Q: The target is a DUF2190 domain-containing protein, or possibly one domain of it: MSVSYEGIGQWAATFACGGVREGQVVKVSANGTVSGCEEGDRFCGMALAVSRDGTACTVALGGMVTAAYSGGTEPAAGWINLAADGNGGVAVVSAGGRSCLAVDVDSAARTVTFVL

The starting antibody Fv, numbered sequentially along each chain, is: VH: QVQLQQSGTELKKPGASVKISCKATGYTYKKYLMEWIKQRPGHGLEWIGEIAPEDGDTNYNENFKGKATFTANTSSNTVYMQLSSLTSEDSAVYYCARTRVVDYDAYWGQGTLVTVSA VL: DIVMTQSQKFMSTSVGDRVSVTCKASQNVGNSLAWYQEKPGQSPKTLIYSASNRHSGVPDRFTGSASGTDFTLTITNVQSEDLAEYFCQQRYNNPHTFGGGTKLEIK

Predicted starting complex, target first:
Amino acid sequence: MSVSYEGIGQWAATFACGGVREGQVVKVSANGTVSGCEEGDRFCGMALAVSRDGTACTVALGGMVTAAYSGGTEPAAGWINLAADGNGGVAVVSAGGRSCLAVDVDSAARTVTFVL
Amino acid sequence: QVQLQQSGTELKKPGASVKISCKATGYTYKKYLMEWIKQRPGHGLEWIGEIAPEDGDTNYNENFKGKATFTANTSSNTVYMQLSSLTSEDSAVYYCARTRVVDYDAYWGQGTLVTVSA
Amino acid sequence: DIVMTQSQKFMSTSVGDRVSVTCKASQNVGNSLAWYQEKPGQSPKTLIYSASNRHSGVPDRFTGSASGTDFTLTITNVQSEDLAEYFCQQRYNNPHTFGGGTKLEIK
Repeated sequence: MSVSYEGIGQWAATFACGGVREGQVVKVSANGTVSGCEEGDRFCGMALAVSRDGTACTVALGGMVTAAYSGGTEPAAGWINLAADGNGGVAVVSAGGRSCLAVDVDSAARTVTFVL
Repeated sequence: QVQLQQSGTELKKPGASVKISCKATGYTYKKYLMEWIKQRPGHGLEWIGEIAPEDGDTNYNENFKGKATFTANTSSNTVYMQLSSLTSEDSAVYYCARTRVVDYDAYWGQGTLVTVSA
Repeated sequence: DIVMTQSQKFMSTSVGDRVSVTCKASQNVGNSLAWYQEKPGQSPKTLIYSASNRHSGVPDRFTGSASGTDFTLTITNVQSEDLAEYFCQQRYNNPHTFGGGTKLEIK
């Protein structure tokens, strides 16, 4: 039996963007604009969809998302600090980043599901 | 290549304070942690704490709260540790270590000897 | 606090040998473990980060491995310059504690 986290309580908004891919964490880089994150950045959300010309994206700002993870610390369920890993996903950090509630970790897929 | 240069040897009297600097040169990540480590003969290595200079976040070992204070000057790539109310127990070599935020790969400074004597 | 135990304080070996330095965590620390080398008169240097990843410039004769809470630094083809003290450190929880160290002597 599997549990779905998609669509549960997400809040999303559309931003201007450039070079953003679906499924990557993003940050606000200017008024009404998001960009991809550099390593260690505090992300604001995750890009859910990108327009055909790549100039706009729908960003999840609240609710649960699933991101790829990397870095030196395996995420655990519970309260953890996450920052961008620089490759579109997240990494656990000891300082900086943002506190997130991780609800599921798939070590085989290297993904973590957490509350924004 | 990352290189860390710490300030020189300090000779202090009990009750004084000292401020140690740690400056990075060479290739560096913009987001990093600067950690501080105490080494006394026979006592191994003690983690004092860390600062994330770009974010301003600090974490202190409970045993060093009130003793150590971290500050940073990000424009000069320099981090500082101040030790207050020095006692003979504070006589040690103090290291800084610059770690990559996401995987904690570290570069160590050369160490700073602090000697506290009457 | 997480206690990092290096049960062997001293080890003696010969050039060309294989040695293993061990470190045991008092609780699960995942892969959040590093190995450092401190040669006489020098500052510590990183050998291994994230339990098994070699720091840039570290010879491949240094290998880190983990089984549960048991961590091992293996040195193959030991060289005379490997005379040093070896420390583990966990970075899973504050405070990021170190093991007590293992001094390796080369005959």

A: The structures and binding effects that follow, however plausible, are computed rather than measured.

Q: Evaluate heavy Asp55→Glu + heavy Asn59→Gly: better predicted binder, worse, or equivalent?

A: Much worse. In the parent sequence, these CDR-H2 residues hold one target loop: Asp55 rests against its Gly96, and Asn59 hydrogen-bonds to its Ser94 backbone. The mutant cannot be placed reliably. Glycine has no side chain to make that bond, and glutamate may be too long, but their effects cannot be separated.

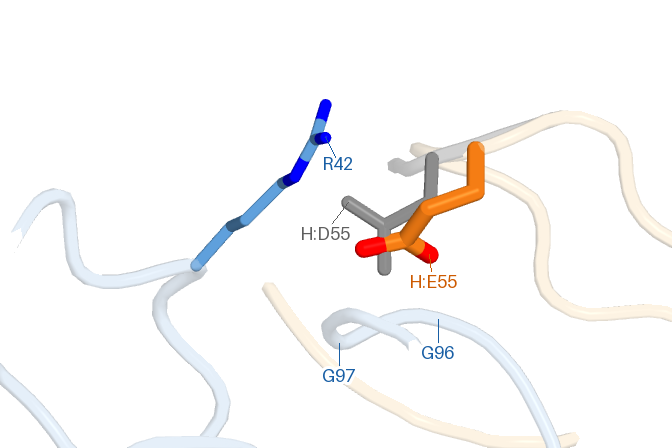
Heavy Asp55→Glu near target Arg42, Gly96 and Gly97, with the old side chain gray, the new one orange and target residues blue. Throughout, dashed lines are the polar contacts of just the one model drawn; the text counts only contacts that most of the models share.

Q: Does heavy Arg100→Pro + heavy Val102→Leu + light Arg91→Tyr make a better or a worse binder in the model?

A: A far worse one. In CDR-H3, proline gives up Arg100's salt bridge to target Glu39. Leu102 adds contact with target Asp85 but loses valine's backbone hydrogen bond to target Gly72. Light position 91, in CDR-L3, loses its faint touch on target Ser94. Heavy Val101 gains target Gly40, but heavy Asn59 and Tyr104 release the target's Ser94 backbone and heavy Asp55 leaves its Gly96, suggesting a wider shift.

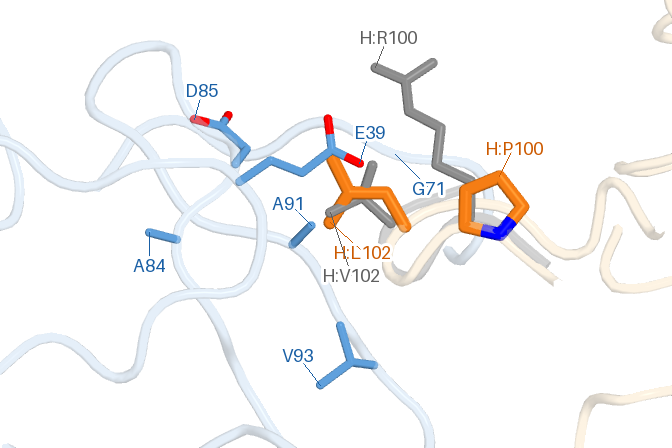
Heavy Arg100→Pro and Val102→Leu with target Glu39, Asp85 and Ala91.

Q: Is the heavy Ala52→Leu + light Ser32→Trp mutant predicted to strengthen or weaken binding?

A: To weaken it sharply. Heavy Ala52 in CDR-H2 sits against target Ala95, and light Ser32 in CDR-L1 hydrogen-bonds to target Thr73. No dependable complex emerges for the mutant. Both replacements are bulkier and could crowd places that suit small residues.

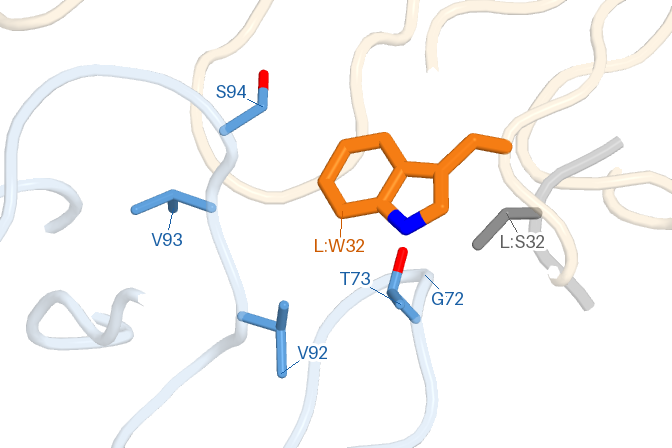
Light Ser32→Trp beside target Gly72, Thr73 and Val93.

Q: Evaluate heavy Lys31→Ala + heavy Val101→Phe: is the prediction better, worse, or equivalent?

A: Far worse. Lys31 in CDR-H1 lies against target Gly40, and Val101 in CDR-H3 against target Val93. The mutant's position is uncertain, but alanine may be too short to reach, or phenylalanine too large to fit.

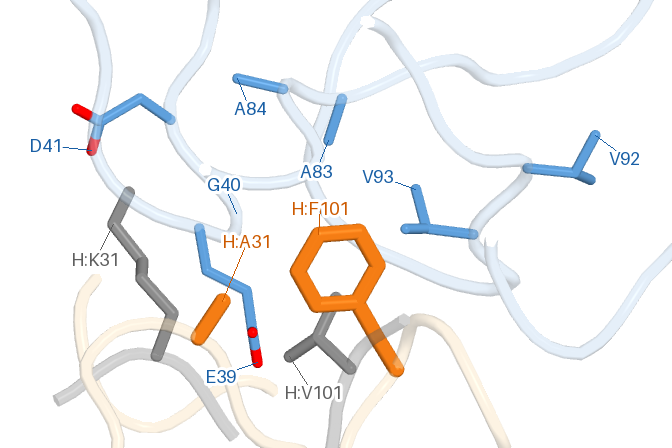
Heavy Lys31→Ala and Val101→Phe, overlaid on the parent structure, near target Gly40 and Val93.

Q: Would heavy Glu50→Ile + heavy Val102→Thr turn this into a better or a worse predicted binder?

A: A much worse one. Glu50 in CDR-H2 hydrogen-bonds to target Ser94, while Val102 contacts target Glu39, Ala91 and the Gly72 backbone. The mutant has no trustworthy binding arrangement. Threonine keeps valine's shape, whereas isoleucine's side chain cannot hydrogen-bond, making position 50 the likelier culprit.

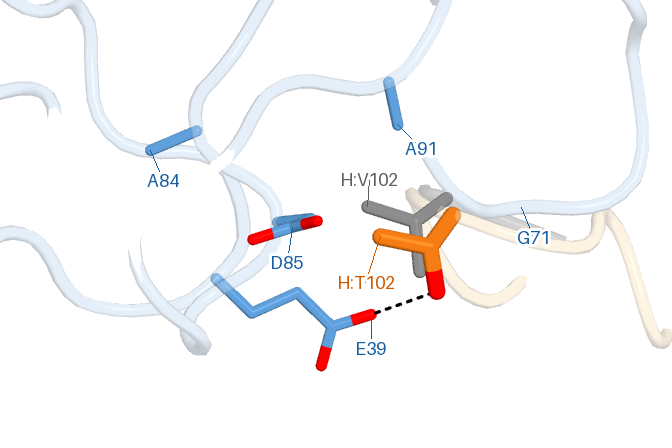
Heavy Val102→Thr among target Glu39, Ala84 and Ala91.

Q: Is heavy Leu33→Phe + heavy Asn59→Arg + light Ser50→Asp expected to strengthen or weaken binding?

A: To weaken it greatly. Heavy Leu33 in CDR-H1 meets target Ala95, heavy Asn59 bonds to the target's Ser94 backbone, and light Ser50 in CDR-L2 grazes target Gly72. The model cannot settle where the mutant sits. Both mutants replacing Asn59 fare poorly, so its short amide may matter, though neither changes it alone.

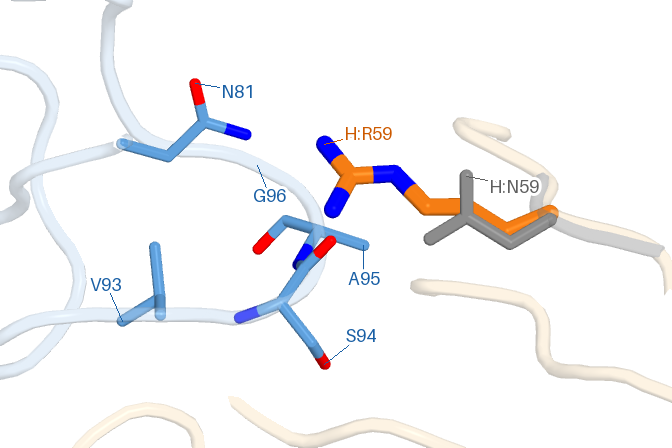
Heavy Asn59→Arg, overlaid on the parent structure, beside target Ser94, Ala95 and Gly96.

Q: Evaluate heavy Asp103→Tyr + light His96→Phe: better, worse, or equivalent in the model?

A: Better, and this becomes the parent sequence. Heavy Asp103 in CDR-H3 only brushes target Gly72; tyrosine lies across target Gly71 and Gly72 and hydrogen-bonds to the Gly71 backbone. Glycines leave the backbone exposed, which plausibly suits a flat ring. In CDR-L3, light Phe96 turns histidine's marginal contact with target Ser94 into real packing. Heavy Tyr29 takes over from heavy Arg100 in packing against target Glu39, and light Ser32 gains a bond to the target's Gly72 backbone. Either ring, or both, could be responsible.

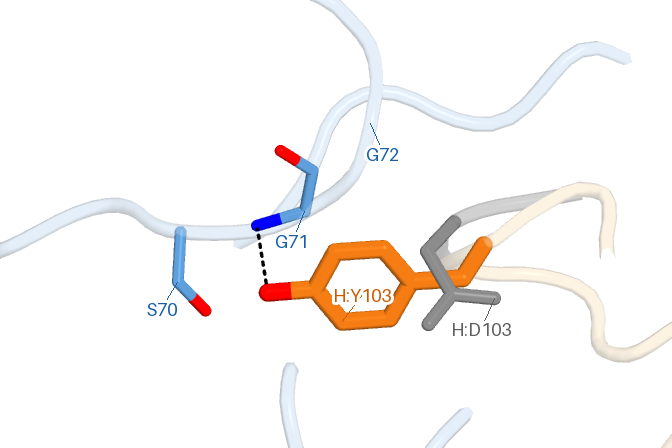
Heavy Asp103→Tyr alongside target Ser70, Gly71 and Gly72.

Q: Does heavy Asp57→Val + heavy Arg100→Asp + light Ser32→Asp give a better or a worse predicted binder?

A: A far worse one, with no reliable placement. Valine cannot keep the hydrogen bond from heavy Asp57, in CDR-H2, to the target's Gly96 backbone. Heavy Asp100 replaces a salt-bridge partner of target Glu39 with a like charge. Light Asp32 may also disturb serine's bonds to target Gly72 and Thr73.

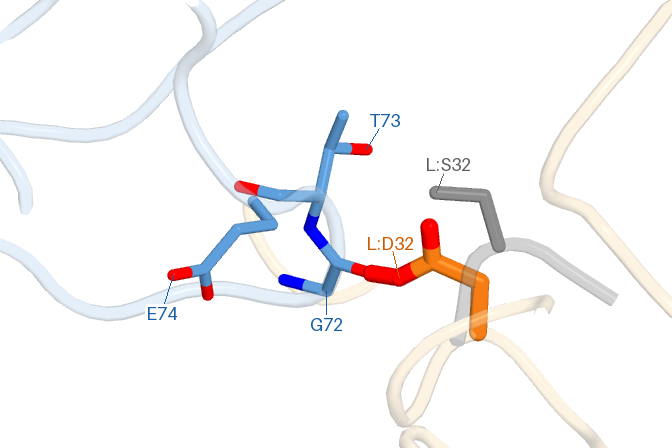
Light Ser32→Asp near target Gly72, Thr73 and Glu74.

Q: Is the heavy Lys31→His + heavy Val102→Thr mutant predicted to strengthen or weaken binding?

A: Neither; predicted binding stays about the same, and the parent sequence is kept. His31 retains contact with target Gly40 and adds packing and a hydrogen bond with target Asp41, which also forms a salt bridge with heavy Lys30. Thr102 preserves valine's contacts and hydrogen-bonds to target Glu39. The contacts do not explain why these additions bring no gain. Threonine's tolerance here does add suspicion to heavy Glu50→Ile earlier.

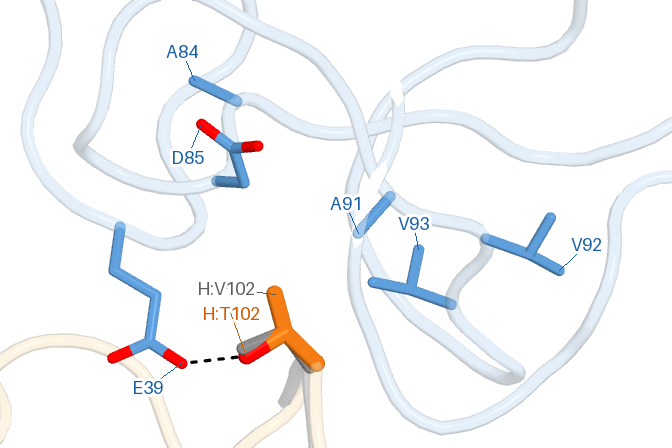
Heavy Val102→Thr with target Glu39, Asp85 and Ala91.

Q: Evaluate heavy Tyr29→Lys + heavy Tyr103→Thr + light Val29→Ile: better predicted binder, worse, or equivalent?

A: Worse. In CDR-H1, heavy Lys29 scarcely reaches target Glu39, where tyrosine packed. Heavy Thr103 only skims target Glu39 and Gly72, losing the ring's packing and its bond to target Gly71. Light position 29, in CDR-L1, has no lasting target contact either way. Heavy Val102 gains a backbone bond to target Glu39, while light Arg91 loses a bond to target Ser94. Removing the tyrosines probably accounts for the decline.

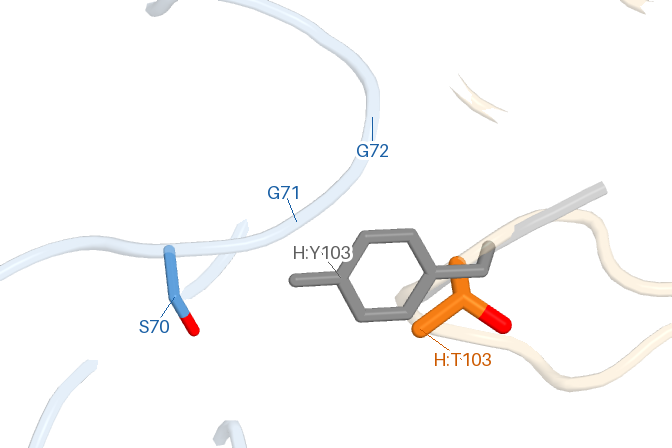
Heavy Tyr103→Thr next to target Ser70, Gly71 and Gly72.

Q: Does heavy Tyr29→Arg + light Arg91→His + light Asn94→Leu make a better or a worse binder in the model?

A: A better one, which becomes the parent sequence. Heavy Arg29 replaces packing against target Glu39 with a salt bridge. Lysine formed none here, so arginine's reach and broad charged tip may matter beyond charge alone. Light His91 gives up arginine's bond to target Ser94 and just grazes target Thr73, while heavy Tyr104 gains a bond to that serine. Light position 94, in CDR-L3, makes no consistent contact before or after. The salt bridge is a plausible cause, though it is not isolated.

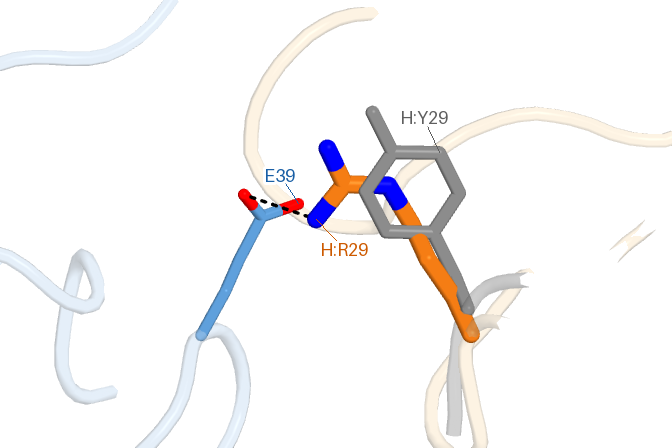
Heavy Tyr29→Arg beside target Glu39.

Q: Is heavy Lys31→His + heavy Val101→Ile + heavy Val102→Thr predicted to strengthen or weaken binding?

A: To strengthen it, and all three mutations are carried forward. His31 and Thr102 again bond to target Asp41 and Glu39 respectively, and His31 now also bonds to the target's Gly40 backbone. Ile101 keeps valine's contact with target Val93 but not with Glu39. Heavy Lys30 bridges to target Asp41, though it nears the like-charged target Lys27. Heavy Arg100 loses its salt bridge, and light Ser32 its bond to target Thr73. Histidine and threonine were neutral together earlier, so the difference may lie in isoleucine, the changed parent sequence, or both.

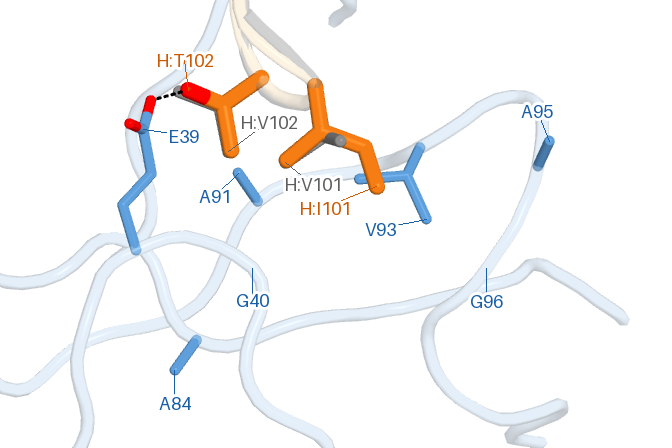
Heavy Val101→Ile and Val102→Thr near target Glu39, Ala91 and Val93.

Q: Evaluate heavy Tyr103→Pro + light Ser32→Asn + light Phe96→Leu: is the prediction better, worse, or equivalent?

A: Much worse, and the mutant's placement is uncertain. It removes the heavy Tyr103 ring from target Gly71 and Gly72 and the light Phe96 ring from target Ser94. It also enlarges light Ser32, which bonds to the target's Gly72 backbone. Proline could additionally distort CDR-H3.

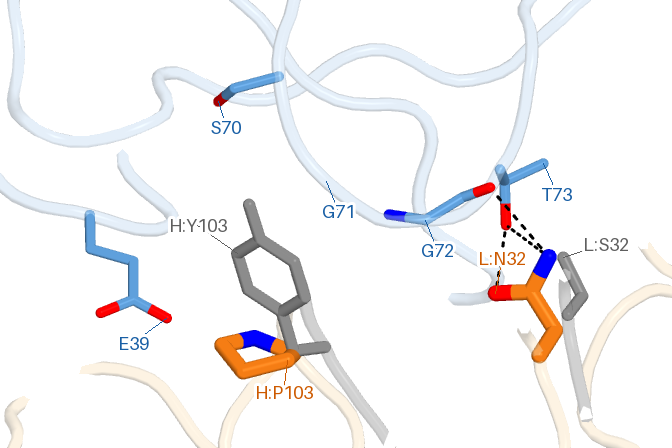
Heavy Tyr103→Pro and light Ser32→Asn around target Gly71, Gly72 and Thr73.

Q: Would heavy Ile101→Thr + heavy Thr102→Lys + heavy Tyr104→Arg give a better or a worse predicted binder?

A: A far worse one, without a credible modelled complex. In this CDR-H3 stretch, Ile101 meets target Val93, Thr102 fits against target Glu39 and Ala91, and Tyr104 bonds to target Ser94. Threonine makes a hydrophobic contact more polar, and the long, charged lysine and arginine may fit poorly.

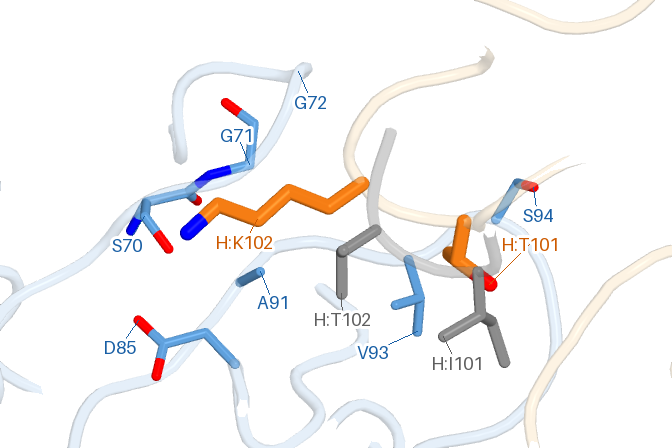
Heavy Ile101→Thr and Thr102→Lys, overlaid on the parent structure, near target Asp85, Ala91 and Val93.

Q: Which design is best overall?

A: The one carrying heavy Tyr29→Arg + Lys31→His + Val101→Ile + Val102→Thr + Asp103→Tyr and light Arg91→His + Asn94→Leu + His96→Phe. It is predicted to bind far better than the start, with a confidently modelled interface.

Its sequence is: VH: QVQLQQSGTELKKPGASVKISCKATGYTRKHYLMEWIKQRPGHGLEWIGEIAPEDGDTNYNENFKGKATFTANTSSNTVYMQLSSLTSEDSAVYYCARTRITYYDAYWGQGTLVTVSA VL: DIVMTQSQKFMSTSVGDRVSVTCKASQNVGNSLAWYQEKPGQSPKTLIYSASNRHSGVPDRFTGSASGTDFTLTITNVQSEDLAEYFCQQHYNLPFTFGGGTKLEIK

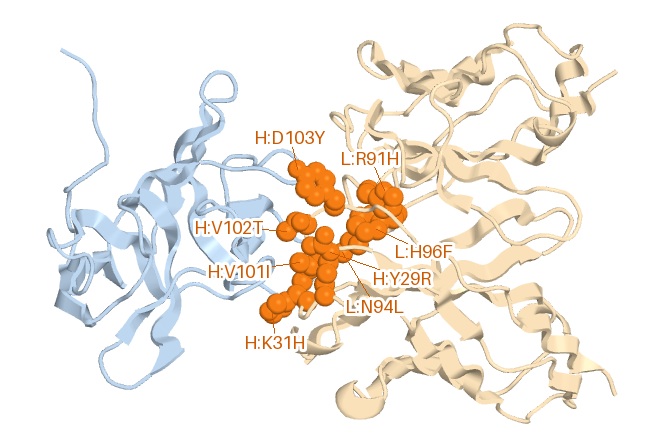
The whole final complex, with the target pale blue, the binder pale orange and side chains that differ from the start as orange spheres.

Q: What does this target want from a binder?

A: The predictions favor a grip on three loops, although every mutant combines changes, so individual preferences are inferred. The acidic loop from target Glu39 to Asp41 suits positive charges and hydrogen-bond donors: heavy Arg29, Lys30, His31 and Thr102. Target Gly71 and Gly72 suit an aromatic ring at heavy 103, a backbone bond from heavy 102 and a small serine at light 32.

The loop from target Val93 to Gly96 suits a branched aliphatic residue at heavy 101, a small alanine at heavy 52, a short aspartate at heavy 55 and a ring at light 96, with hydrogen bonds from heavy Glu50, Asp57, Asn59 and Tyr104.

The predictions argue against removing those hydrogen-bonding groups, adding bulk at heavy 52 or light 32, putting proline in CDR-H3, or facing target Glu39 with a negative charge.